Student: What stands out at this site on the target, a cupin domain-containing protein from Algoriphagus?

Tutor: A loop proline, sitting just after a pair of closely spaced histidines.

Student: Here is the target: MVLRKHIIGYLIRSKSLKMSNYCVDLKSLVPVDNAHGFGKKLVFKKNDELDNSLTQIAIGVFQPDESCEEHMHPTMFEYFYFLNGEGTYRVGGEDIKIYNGLLLEIPAGVLHSLHNEGIDELRFLYWGVAI

And the starting minibinder: MSIEELLAQRPPAQPVAVIEDAKSTVKLIAHLEEKSADGSEEGIRQVKKHLKANRELRKRYKGDELLYQFVDSLVKGYEEVLEKAEKQLRENQ

Predicted starting complex, target first:
Amino acid sequence: MVLRKHIIGYLIRSKSLKMSNYCVDLKSLVPVDNAHGFGKKLVFKKNDELDNSLTQIAIGVFQPDESCEEHMHPTMFEYFYFLNGEGTYRVGGEDIKIYNGLLLEIPAGVLHSLHNEGIDELRFLYWGVAI
Amino acid sequence: MSIEELLAQRPPAQPVAVIEDAKSTVKLIAHLEEKSADGSEEGIRQVKKHLKANRELRKRYKGDELLYQFVDSLVKGYEEVLEKAEKQLRENQ
Repeated sequence: MVLRKHIIGYLIRSKSLKMSNYCVDLKSLVPVDNAHGFGKKLVFKKNDELDNSLTQIAIGVFQPDESCEEHMHPTMFEYFYFLNGEGTYRVGGEDIKIYNGLLLEIPAGVLHSLHNEGIDELRFLYWGVAI
Repeated sequence: MSIEELLAQRPPAQPVAVIEDAKSTVKLIAHLEEKSADGSEEGIRQVKKHLKANRELRKRYKGDELLYQFVDSLVKGYEEVLEKAEKQLRENQ
């Protein structure tokens, strides 16, 4: 029993030691421009680096008063998990108050716009799903 | 404002969103074509799931000719993948 559990633990750790290609330190990423307005993003995975229905995975970074113009994705769902800051996400004509820990789904075809109305940096993890 | 000045501005968000969706869906169609190429029932089921979803989206956009035609082209892409996969399934039997 103990030897068998030790061997399994070793195999798991060995695979983890070879998994540097599975993760990124966000501090090592260079911010790039957001496609839908002002603000930056720290990209973990670009669309062409994903061979599934995910379209990208990134951290959005909006300084105070930065915004993303109203738009909708005809065939993509988007998901947002808010990490820092405050603001308002207008989704489908509804104003949603942003706070840390809010998880938000924006279905395909739903108009949305984002504005950092706060005094601090707005940060969120987000990803898209093609349908 | 001149046309040159307009073109130098950051592009409007809505056309960018449509382009991003097109790139993502073309990638997904290619992925599902690979996954269903052997005629597997699981691969076919996945293609059917996405085809159904895009047919519903196409209906939703009937009031917008450009969006309708965009989603219609995606539906046709999925239909081609399904046809090929179902042919392969028949050949496997």

Tutor: Every structure and outcome we discuss is computed, not measured.

Student: The first step changes the binder with R60S and Y61E. Which way does binding move?

Tutor: Sharply downward, by prediction. In helix 3, R60 hydrogen-bonds to the backbone of target A108, while Y61 rests on that proline, P74, and bonds to its backbone. The variant has no reliable pose. Short serine and charged glutamate probably replace them poorly, but we cannot apportion the blame.

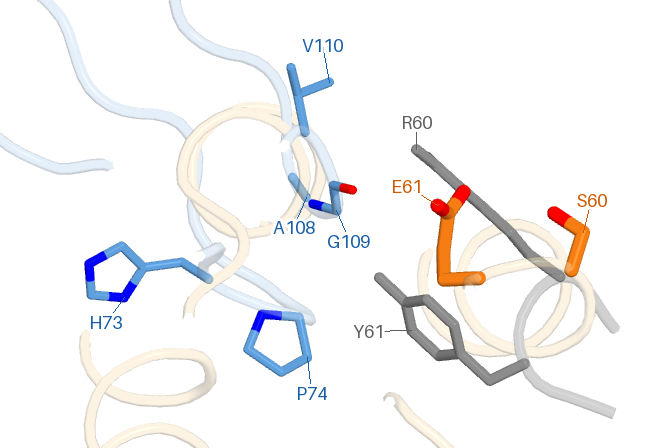
R60S and Y61E overlaid on the earlier pose near target P74 and A108, with old side chains gray, new ones orange and target residues blue. Dashes in these pictures mark polar contacts in a single prediction; the description keeps to bonds found in a majority of the models.

Student: How does Y78D compare with the running best?

Tutor: Its predicted affinity falls far short. Y78, in helix 4, only grazes target I131, yet with aspartate no convincing complex forms. Contacts don't explain this; perhaps a charge here disturbs the binder's own fold.

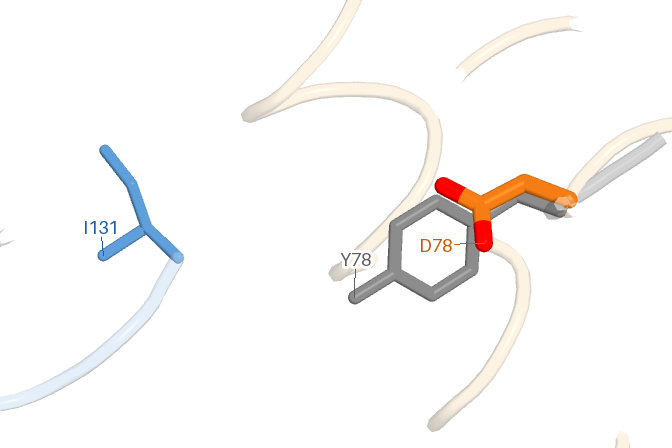
Y78D overlaid on the earlier pose near target I131.

Student: With S24N and T25Q, would the binder hold on more firmly?

Tutor: Yes, in the model, and this becomes the running best. Both sit in helix 2. N24 keeps serine's contact with target T55 and adds a hydrogen bond to N47. T25 hardly reached the target, whereas Q25 lies against T75 and bonds to the I131 backbone. The longer amides seem to bridge gaps, though either could be responsible.

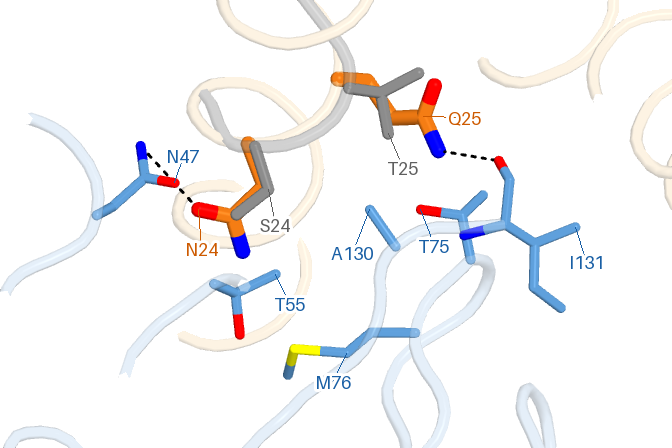
S24N and T25Q with target N47, T55, T75 and I131.

Student: True or false: K27Y would cost some binding.

Tutor: True, the predicted loss is large. From helix 2, K27 hydrogen-bonds to target N47 and the backbones of N47, L50, N52 and L54. Tyrosine merely leans on N47 and D48, and the pose shifts. Lysine's flexible, positive tip probably suits a cluster of backbone oxygens as a ring cannot.

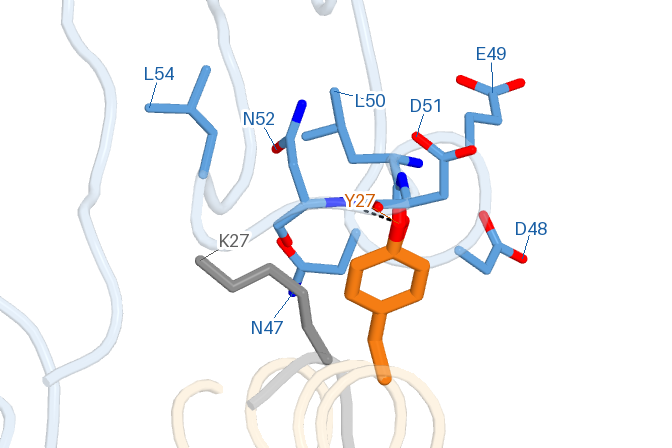
K27Y near target N47, D48, L50, N52 and L54, with the old binder overlaid on the new pose.

Student: Which direction does F70S take binding?

Tutor: Downward, the prediction says. F70, in helix 4, covers target P74, and serine makes no lasting contact. Binder A17 and D21 also lose hold of target H73. Aromatic rings stack well on proline, which likely helps seat this region.

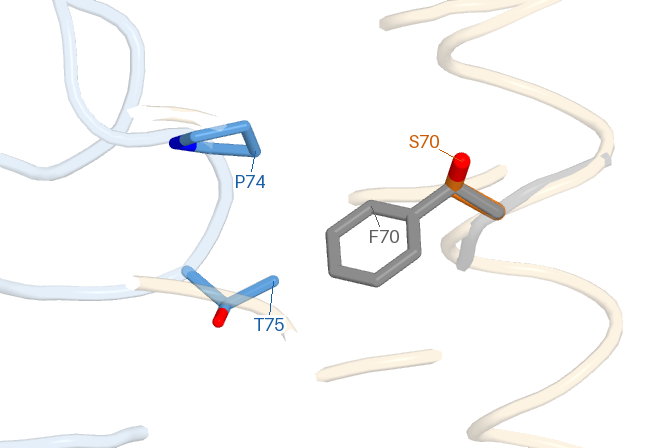
F70S with target P74 and T75.

Student: How does V16N measure up?

Tutor: Far below the running best in predicted affinity. V16, in helix 2, nestles against target A35 and H36; asparagine leaves no dependable pose. That patch apparently prefers a nonpolar partner.

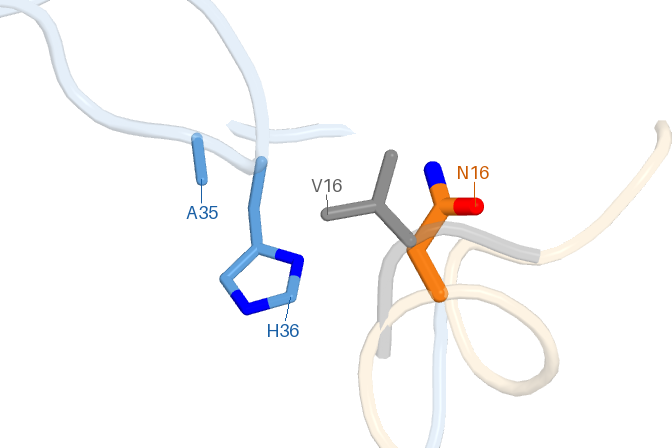
V16N overlaid on the earlier pose near target A35 and H36.

Student: Would D21E with A53S give a firmer grip?

Tutor: No, a much weaker one is predicted. In helix 2, E21 keeps aspartate's hydrogen bonds to target H73 and T75, but binder V16, A17 and E20 lose contacts with H36 or H73. In helix 3, S53 only brushes target I131, where alanine packed. The longer acid may displace its helix, but this step doesn't separate the changes.

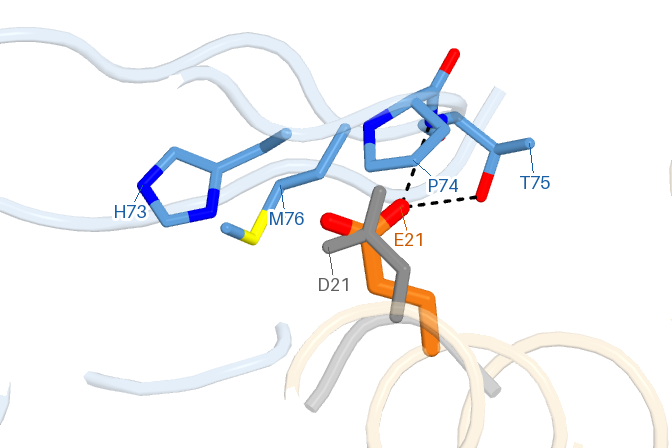
D21E with target H73, P74 and T75.

Student: True or false: E20T would sacrifice binding.

Tutor: False, it gains predicted binding and becomes the running best. This helix 2 position gives up a hydrogen bond to target H36 but still touches H73, while binder Q14 and Y61 now pack against target M72. Perhaps the smaller side chain lets the surfaces settle together.

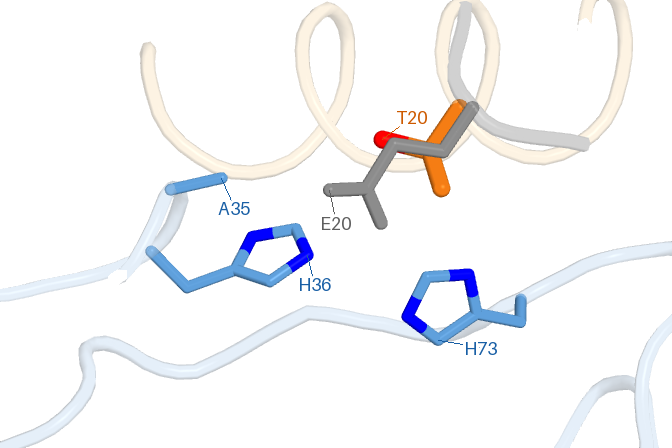
E20T with target H36 and H73.

Student: Which way does binding go with E34R?

Tutor: Upward in the model, so we carry it forward. E34, in helix 2, had no stable contact; arginine forms a salt bridge with target D51, and binder H31 adds a hydrogen bond to that aspartate. A positive charge plausibly suits this acidic spot.

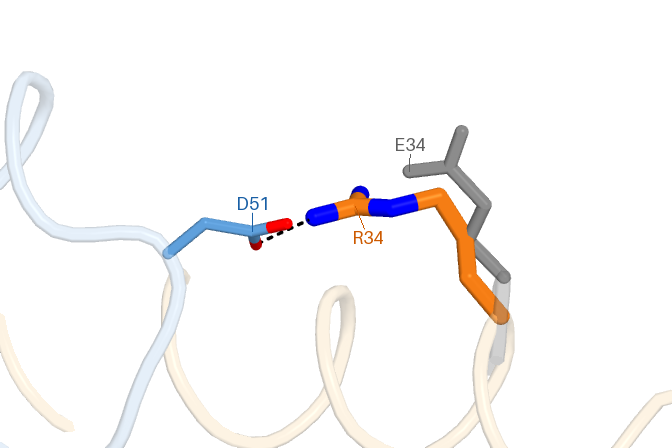
E34R with target D51.

Student: Where does K27H stand against the running best?

Tutor: Its predicted binding is far weaker. Lysine's network around target N47 gives way to no trustworthy pose. Histidine is shorter, stiffer and mostly neutral, so it probably cannot serve those backbone oxygens.

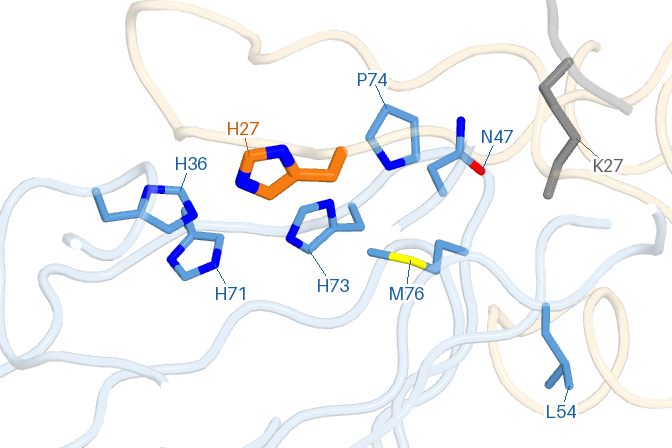
K27H overlaid on the earlier pose near target N47 and L54.

Student: Would Y78L make it hold more tightly?

Tutor: No, about as tightly as before by prediction, and we keep tyrosine. Leucine loses the faint touch on target I131 at no evident cost. Set beside aspartate, this suggests the position needs hydrophobic bulk for the binder's own packing.

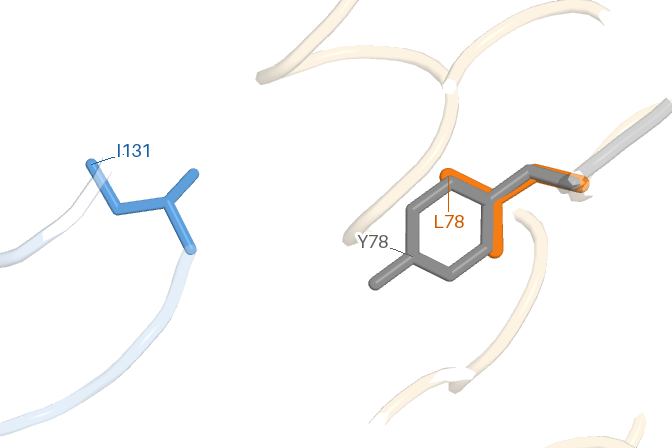
Y78L with target I131.

Student: True or false: L28A would give up some binding.

Tutor: True, predicted binding drops. L28, in helix 2, fits against target S53 and A130, which alanine scarcely reaches. It presumably leaves a gap.

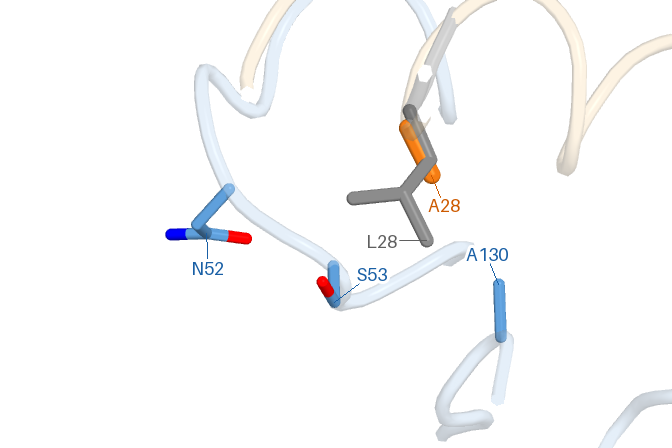
L28A with target S53 and A130.

Student: And the direction for L28I?

Tutor: Downward in the model. Isoleucine still meets target S53 and A130, but binder H31 loses contact with target N52 and the D51 backbone. Shape seems to matter as well as size, since isoleucine branches closer to the helix.

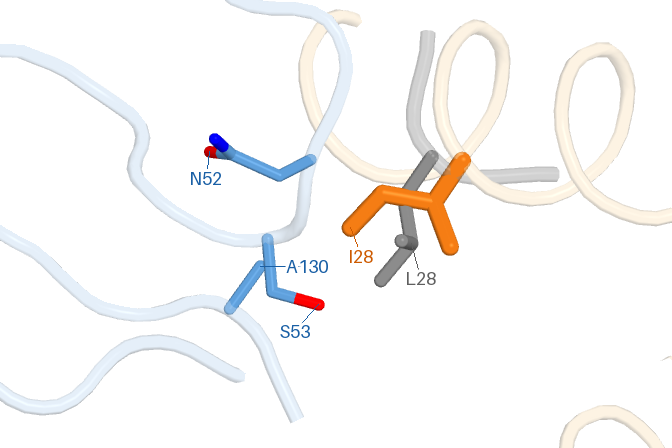
L28I with target N52, S53 and A130.

Student: How does N24R compare?

Tutor: It is predicted to trail the running best badly. Arginine still touches target N47 and T55 but lacks asparagine's hydrogen bond to N47, and binder K27 loses its bonds to N47 too. A bulky cation may crowd and repel that lysine.

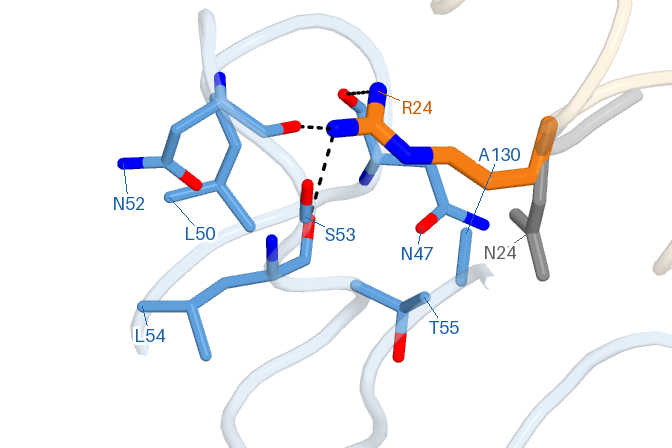
N24R with target N47 and T55.

Student: With R34K, would the hold be firmer?

Tutor: No, the modelled hold is looser. Lysine keeps the charge but not the salt bridge to target D51. Arginine's longer reach and forked tip probably make the difference.

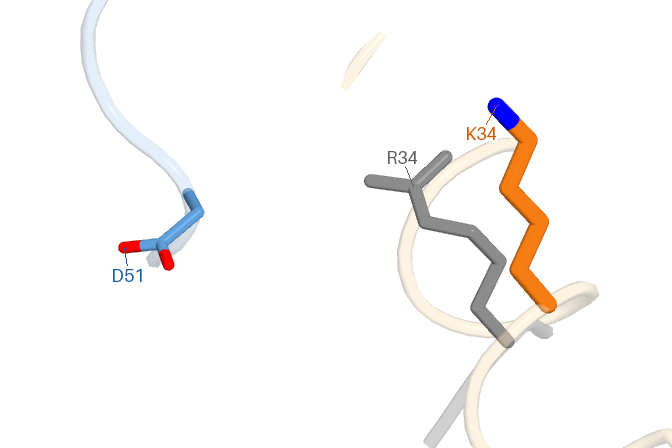
R34K with target D51.

Student: True or false: H50Y would cost binding.

Tutor: True, by prediction. Both rings, projecting from helix 3, rest on target I131. Some contacts shift elsewhere, with binder Q14 no longer packing on target M72, but they offer no clear explanation.

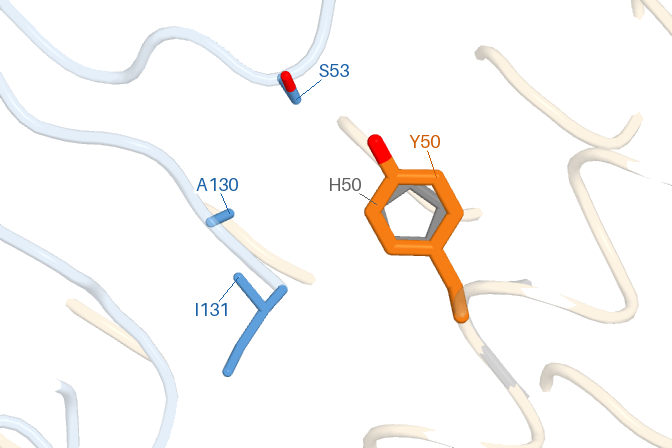
H50Y with target I131.

Student: Which way does D21Q move binding?

Tutor: Steeply downward in the prediction. Aspartate bonds to target H73 and T75 and touches P74; glutamine yields no credible pose. It is longer and uncharged. Glutamate also fared poorly, albeit with a second change, so a short acid appears to fit best.

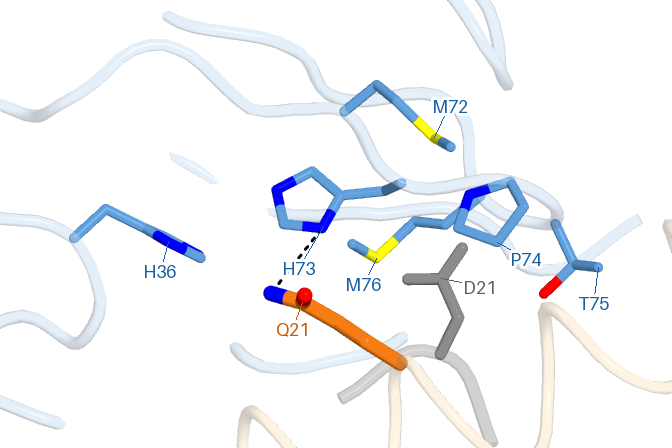
D21Q overlaid on the earlier pose near target H73, P74 and T75.

Student: Which design is best overall?

Tutor: The one carrying E20T, S24N, T25Q and E34R, predicted to bind far better than the start: MSIEELLAQRPPAQPVAVITDAKNQVKLIAHLERKSADGSEEGIRQVKKHLKANRELRKRYKGDELLYQFVDSLVKGYEEVLEKAEKQLRENQ

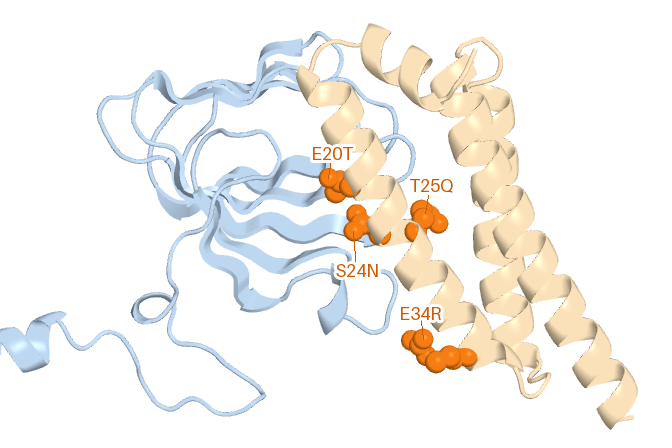
The final complex, target pale blue and binder pale orange, with side chains that differ from the start as orange spheres.

Student: So what does this target want from a binder?

Tutor: The predictions favor a helix presenting nonpolar V16 to target A35 and H36, compact T20 to H73, and the short acid D21 to H73 and T75. Further along, they favor the amides N24 and Q25, tested as a pair, K27 at the backbone around target N47, L28 against S53 and A130, and R34 opposite D51.

From the other helices, they favor aromatic F70 on target P74, R60 and Y61 kept together, histidine at binder position 50 and a hydrophobic residue at 78. They disfavor rings at 27, longer side chains at 21, arginine at 24, polar replacements at 16 or 70, and even the close substitutes isoleucine at 28 and lysine at 34.